The target was a bacterial SnoaL-like domain-containing protein.

Target sequence: MLVAYREALVARDEAAMRALFRADSLVFENGKAEGSFAQYMEHHLGPELGEITEFTFSNPTVNVRMAGHVALGHETYRYRIALTDGRVIERDGVATSVLTHEDGVWKIVQYHSSSRAPRPN

Starting minibinder sequence: SGREAAERILERLFREAREQARRIERLQERAERNGGSEADDVEVVQAILKAPLIMVGIKEVMRLMRENQ

The two are predicted to dock like this:
């Protein structure tokens, strides 16, 4: 009973995120062309068996330059994942983006993110 | 269990994504009411760009779950 209900809630929430992207948008990640946002997310509904106890973002920056009906963005971030076996995974990431103003709203038309292990201090 | 914890994390991330989408909608409506100033548009775009970070998180959680099967 509850699994199908949860999957319906996830699909609805994904639709809200998909609306922020233009239908012909392009997503790139870590050297890979992922296609549209819908294609990028197509595997999120697989088996959701987890060992993860924590997920957090830290140190985000978001910078925007406006050029008429186009906006250029770049971001930095760190995320942290804690696992039930005690491992902690941290990644430092960057992203660049292009948005357009269309039909009274801003939408993403190109998005590229990548991340790497943080440098030891 | 680890499955229950991961499900709670994913539910939280999707809830955060939904809340961010509502905030973006509100900011876009305000920008239109105010005549679309550059400052208002920057605020809208900044809010939009926080949403993909949430999706990066969701994807990474799902990737780690697959790798640990």
């Amino acid at each position: 009973m509850l699994v199908a209900y949860r999957e319906a809630l996830v699909a609805r929430d994904e639709a809200a995120m998909r609306a922020l992207f233009r239908a012909d948008s392009l997503v790139f990640e870590n050297g890979k062309a992922e296609g549209s946002f819908a294609q990028y997310m197509e595997h999120h509904l697989g088996p959701e068996l987890g060992e993860i106890t924590e997920f957090t973002f830290s140190n985000p920056t978001v910078n925007v330059r406006m050029a008429g009906h186009v906006a250029l963005g770049h971001e930095t971030y760190r995320y942290r994942i804690a696992l039930t076996d005690g491992r902690v995974i941290e990644r430092d990431g960057v992203a660049t983006s292009v948005l357009t103003h269309e039909d009274g709203v801003w939408k993403i038309v190109q998005y590229h993110s990548s991340s790497r292990a943080p440098r030891p201090n | 269990s680890g499955r229950e914890a991961a499900e709670r994390i994913l539910e939280r991330l999707f809830r955060e994504a939904r809340e961010q989408a509502r905030r973006i909608e509100r900011l876009q409506e305000r920008a239109e009411r105010n005549g679309g100033s550059e400052a208002d548009d920057v605020e809208v775009v900044q809010a939009i760009l926080k949403a993909p970070l949430i999706m990066v998180g969701i994807k990474e959680v799902m990737r780690l779950m697959r790798e640990n099967q």

All structures and binding effects described here were predicted by computation, and none was measured.

## Variant 1: positions 53 and 64

Mutating the binder's leucine 53 to valine and leucine 64 to tryptophan left the ranking about the same. On the binder's second helix, Val53 still reached the target's Phe57 and Tyr77. Trp64 gave up the target's Ile81 and Ile89, lay along Gly50 to Ile52, and hydrogen-bonded to the Gly50 backbone. These gains and losses may have cancelled, and the starting design stayed.

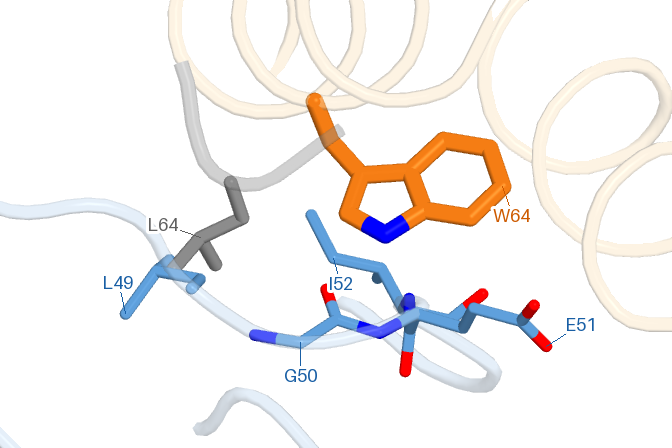
Leucine 64 to tryptophan near target Gly50, Glu51 and Ile52, with the old binder overlaid on the new pose (old side chain gray, new one orange, target residues blue). Throughout, dashed lines are the polar contacts of just the one model drawn; the discussion ignores those that don't recur across predictions.

## Variant 2: positions 49 and 59

With leucine 49 to tyrosine and lysine 59 to arginine, the binder ranked far worse. Leu49 had nestled against Val62, Leu99 and Ile108 on the target's strands, while Lys59 had formed a salt bridge with target Glu29. The variant yielded no reliable pose, so its contacts could not show which mutation was responsible.

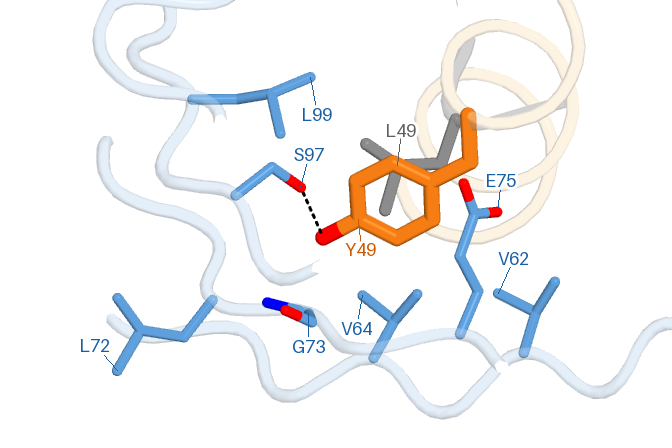
Leucine 49 to tyrosine, with target Val62, Glu75, Ser97 and Leu99.

## Variant 3: positions 5, 41 and 49

Alanine 5 to serine, aspartate 41 to lysine and leucine 49 to tyrosine together underperformed badly in silico, again without a trustworthy pose. The binder's Ala5 had only grazed the target, whereas Asp41 had hydrogen-bonded to target Trp106. Tyr49 was the common suspect in both collapses, perhaps because its large ring could not fit where leucine had, though it was never tried alone.

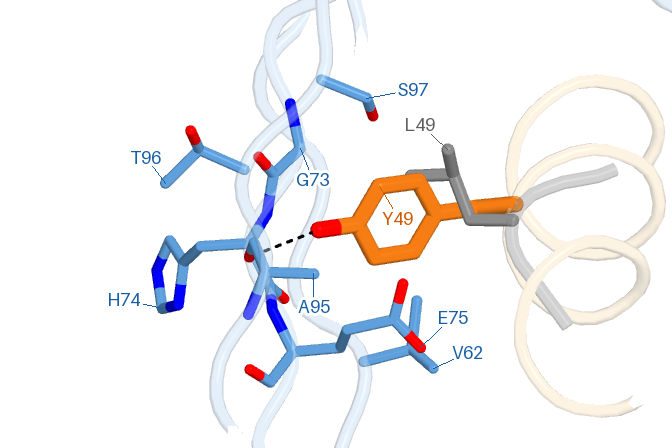
Leucine 49 to tyrosine, with target Val62, Gly73, Glu75 and Ser97.

## Variant 4: positions 41, 59 and 60

The combination of aspartate 41 to glutamine, lysine 59 to arginine and glutamate 60 to asparagine ranked better and became the best design so far. Gln41 preserved the hydrogen bond to target Trp106. Arg59 traded the salt bridge with target Glu29 for hydrogen bonds to the backbone of Tyr40 and His43, which suits arginine's multiple donors. Asn60 stayed against target Tyr79 and now hydrogen-bonded to Glu29 and Asn30. Removing a negative charge beside Glu29 plausibly helped, but no mutation could be credited individually.

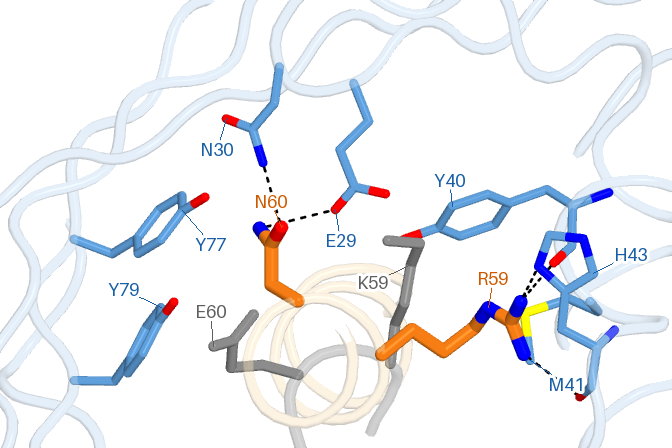
Lysine 59 to arginine and glutamate 60 to asparagine, among target Glu29, Asn30, Tyr40, His43 and Tyr79.

## Variant 5: positions 13, 14 and 17

Three mutations in the binder's first helix, leucine 13 to tyrosine, phenylalanine 14 to tyrosine and alanine 17 to serine, were predicted to be harmless but were not kept. Tyr13 lost leucine's contact with target Phe55, while Tyr14 retained Val10 and added Asp13. Ser17, like alanine, only brushed target Met17. This face seemed to tolerate hydroxyl groups without profiting from them.

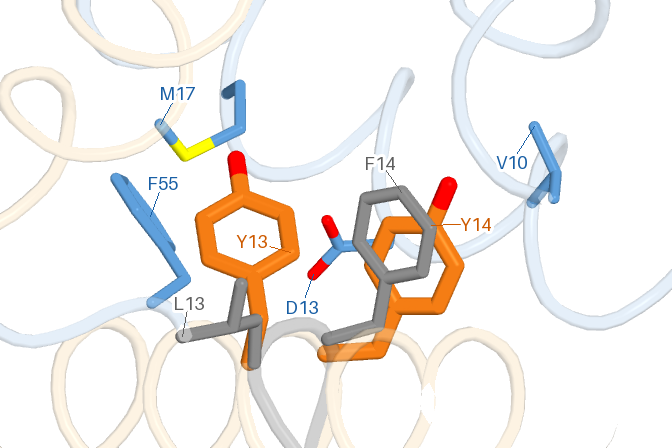
Phenylalanine 14 to tyrosine and leucine 13 to tyrosine, near target Val10, Asp13, Met17 and Phe55.

## Variant 6: positions 30, 56 and 60

The ranking hardly moved with arginine 30 to glutamate, valine 56 to glutamine and asparagine 60 to glutamate, so these were dropped. Binder position 30 made no lasting contact either way. Gln56 loosened valine's hold on target Tyr40 and Tyr111, and Glu60 lost the hydrogen bonds to Glu29 and Asn30. A new salt bridge from binder Arg59 to target Glu29 may have compensated. Asn60 was apparently dispensable in this combination.

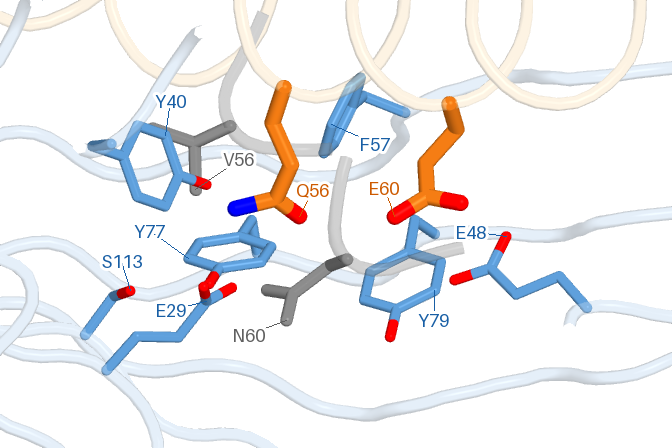
Valine 56 to glutamine and asparagine 60 to glutamate, with target Glu29, Tyr40, Tyr77 and Tyr79.

## Variant 7: positions 42 and 63

Valine 42 to tyrosine plus arginine 63 to aspartate performed on a par with the best design so far, which stayed. Tyr42 kept target Met66 and extended to Val64. Asp63 forfeited arginine's salt bridge with target Glu29, but the binder's Arg59 picked it up, possibly cushioning the charge reversal.

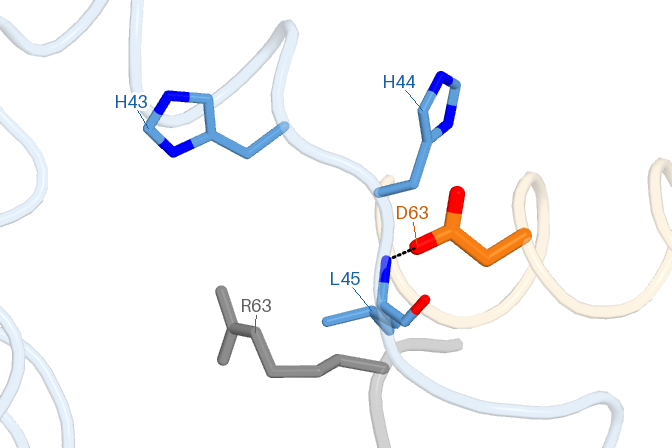
Arginine 63 to aspartate near target His43, His44 and Leu45, with the old binder overlaid on the new pose.

## Variant 8: positions 12 and 64

Changing arginine 12 to lysine and leucine 64 to alanine was predicted to be neutral, and neither was retained. Lys12 lost the hydrogen bond to the backbone of target Phe55, and Ala64 no longer reached target Arg91. With both tryptophan and alanine tolerated, binder position 64 appeared undemanding about size.

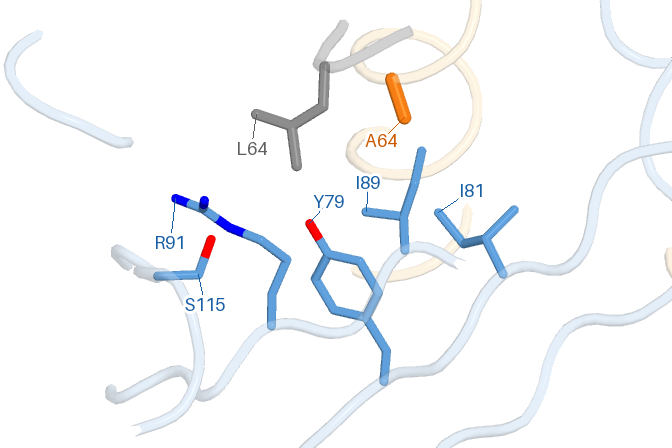
Leucine 64 to alanine, near target Ile81, Ile89 and Arg91.

## Variant 9: positions 18 and 49

The binder ranked worse with arginine 18 to leucine and leucine 49 to aspartate. Leu18 could not maintain the salt bridge with target Asp13, although it removed a like-charge encounter with target Arg12. Asp49 hydrogen-bonded to target Ser97, but abandoned leucine's hydrophobic contacts and put a negative charge beside Glu75. That repulsion, the lost salt bridge or both could explain the decline.

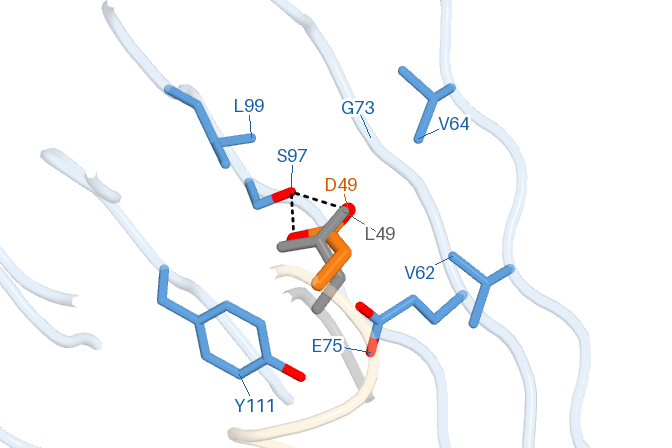
Leucine 49 to aspartate, among target Val62, Glu75, Ser97 and Leu99.

## Variant 10: positions 38 and 61

Glutamate 38 to valine with valine 61 to tryptophan underperformed in silico. The shorter Val38 scarcely reached target Met66. Trp61 retained target Ile52 and Ile81 but exchanged Phe55 for Leu49, while the binder's Met65 came away from target Glu51 and Ile52. The bulky indole may have disturbed the fit at this end of the second helix.

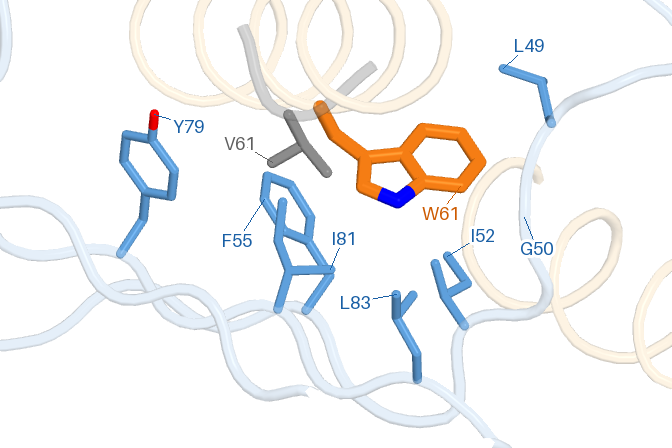
Valine 61 to tryptophan, near target Leu49, Ile52, Phe55 and Ile81.

## Variant 11: positions 50, 51 and 59

Lysine 50 to glutamine, alanine 51 to leucine and arginine 59 to lysine made no appreciable difference to the ranking and were set aside. Gln50 loosened the contact with target Val62, and Leu51 met target Leu20 instead of Met17. Lys59 swapped the backbone hydrogen bonds for a salt bridge with target Glu29, suggesting that either positive side chain could serve there.

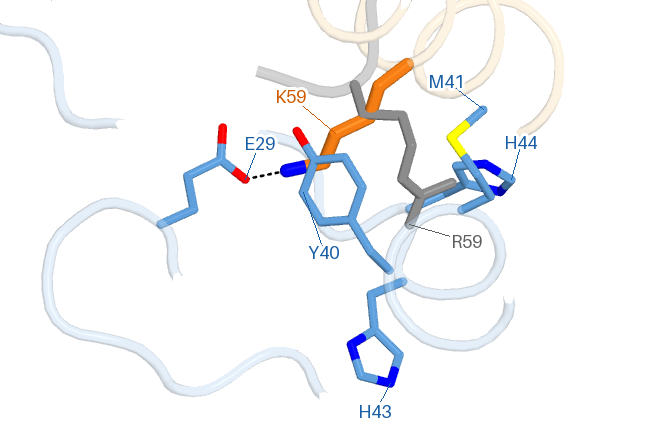
Arginine 59 to lysine, with target Glu29, Tyr40, Met41 and His43.

## Variant 12: positions 7, 41 and 46

Together, glutamate 7 to aspartate, glutamine 41 to valine and glutamine 46 to tyrosine were predicted to be harmful. Asp7 gained a salt bridge with target Arg6, but Val41 could not hydrogen-bond to Trp106 as aspartate and glutamine had. Tyr46 kept target Val62 and lost Val64. The missing hydrogen bond was a plausible cause, although the pose also shifted, making blame hard to assign.

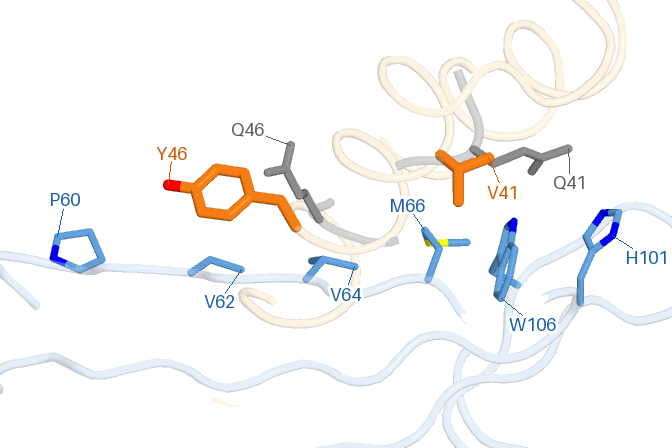
Glutamine 41 to valine and glutamine 46 to tyrosine, near target Val62, Val64, Met66 and Trp106.

## Variant 13: positions 21 and 62

Carrying alanine 21 to isoleucine and methionine 62 to arginine, this variant outperformed the best design so far in silico and replaced it. The binder's Ala21 had only skimmed target Ala16, whereas Ile21 settled against Ala16, Met17 and Leu20, a hydrophobic helical surface suited to a larger nonpolar side chain. Arg62 left target Leu45 and Leu49 and formed a salt bridge with Glu14. Either could have helped, and the binder's overall placement changed too.

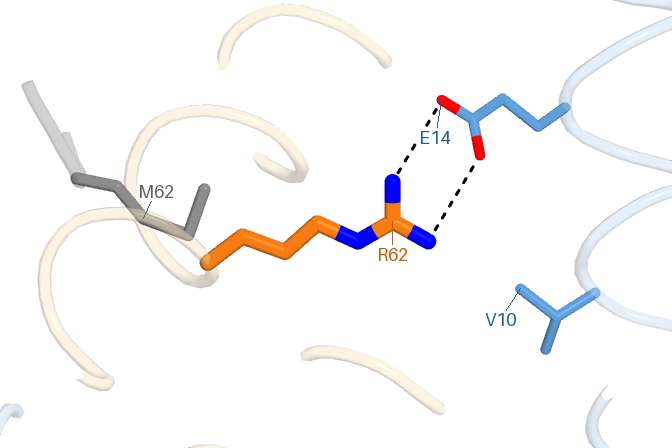
Methionine 62 to arginine near target Val10 and Glu14, with the old binder overlaid on the new pose.

## Variant 14: positions 6 and 55

Alanine 6 to isoleucine and methionine 55 to threonine ranked worse as a pair. Binder position 6 remained marginal to the interface. Met55 had spanned the target's Met17, Phe37 and Met41, but the shorter, more polar Thr55 missed Phe37. An underfilled hydrophobic site seemed the likelier explanation.

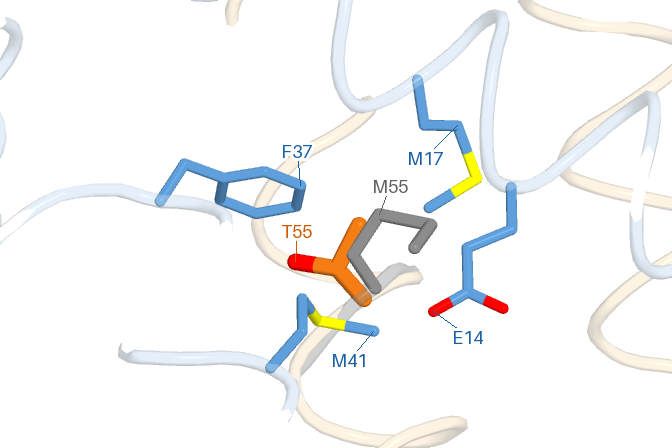
Methionine 55 to threonine, among target Met17, Phe37 and Met41.

## Variant 15: positions 28 and 52

Glutamine 28 to tyrosine and proline 52 to alanine were predicted to be helpful, giving a new best design so far. Gln28 had hydrogen-bonded to the backbone of target Gly104. Tyr28 instead bonded to the Trp106 backbone and laid its ring against Val105. Ala52 kept target Tyr111 but lost Phe21. Proline lacks a backbone NH, so replacing it may have steadied the second helix. Nearby, binder Val56 gained target Tyr111 and Ile58 gained Met41, although binder Leu49 lost Leu99 and Ile108. The two mutations' contributions could not be separated.

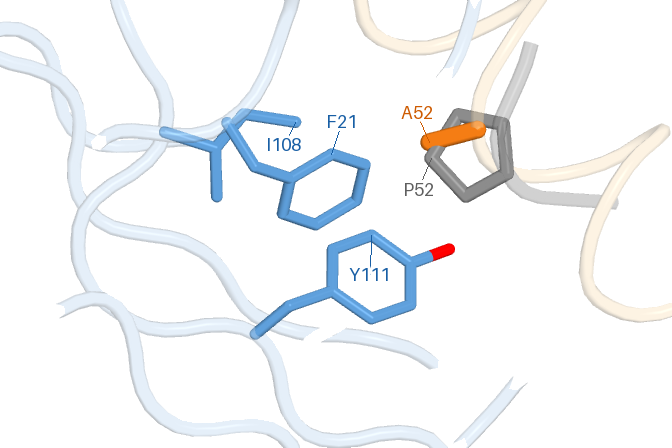
Proline 52 to alanine, near target Phe21, Ile108 and Tyr111.

## Variant 16: positions 3 and 69

Near the binder's ends, arginine 3 to serine and glutamine 69 to valine left the ranking essentially unchanged and were not adopted. Neither original residue had held a steady contact. Ser3 merely grazed target Gly50, and Val69 found no lasting partner.

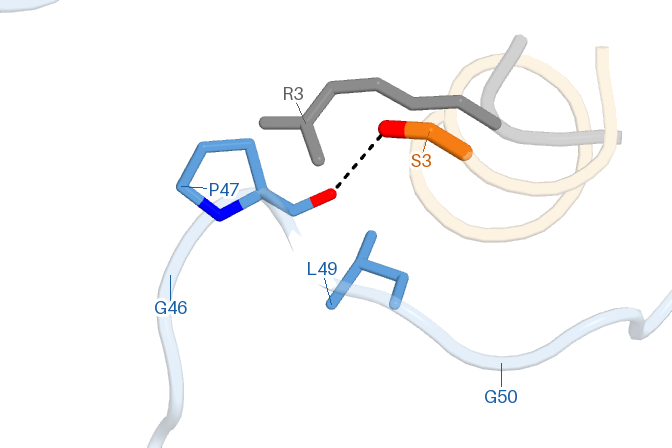
Arginine 3 to serine, with target Gly46, Pro47, Leu49 and Gly50.

## What the predictions favored

Variant 15 was the overall best, carrying Ile21, Tyr28, Gln41, Ala52, Arg59, Asn60 and Arg62. It ranked far better than the starting design and had a confidently predicted interface.

Final sequence: SGREAAERILERLFREAREQIRRIERLYERAERNGGSEADQVEVVQAILKAALIMVGIRNVRRLMRENQ

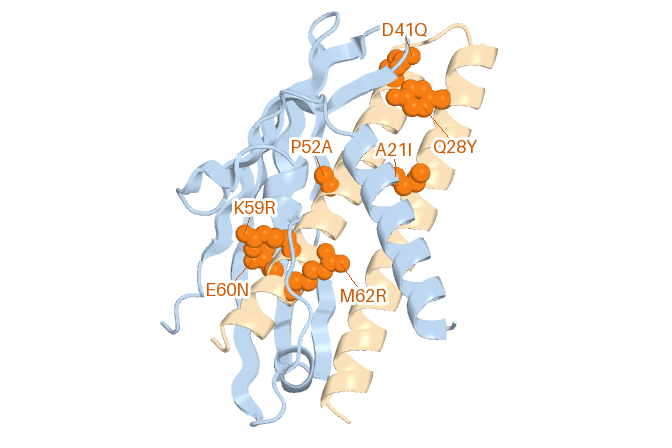
The final complex, with the target pale blue, the binder pale orange and side chains that differed from the start as orange spheres.

The predictions favored a largely hydrophobic second helix lying across the target's strands. Binder Val45, Ile48 and Leu49 covered the patch around target Val62, Leu99 and Trp106. The long Met55 reached target Met17 and Phe37, and the compact Val61 met Phe55. The best design also had a small, helix-friendly alanine at 52, and its first helix offered Ile21 to target Ala16 and Leu20, and Tyr28 to Val105 and the Trp106 backbone.

Around this core, the predictions favored matched polar partners: a hydrogen-bonding side chain at binder position 41 for target Trp106, arginines at 18 and 62 for target Asp13 and Glu14, and arginine or lysine at 59 near target Tyr40. Binder position 64 and the chain ends were permissive.

The changes to avoid, inferred from variants that each carried several mutations, were tyrosine or aspartate at binder position 49, a short polar residue at 55, a bulky ring at 61, and loss of the polar partners at 18 and 41.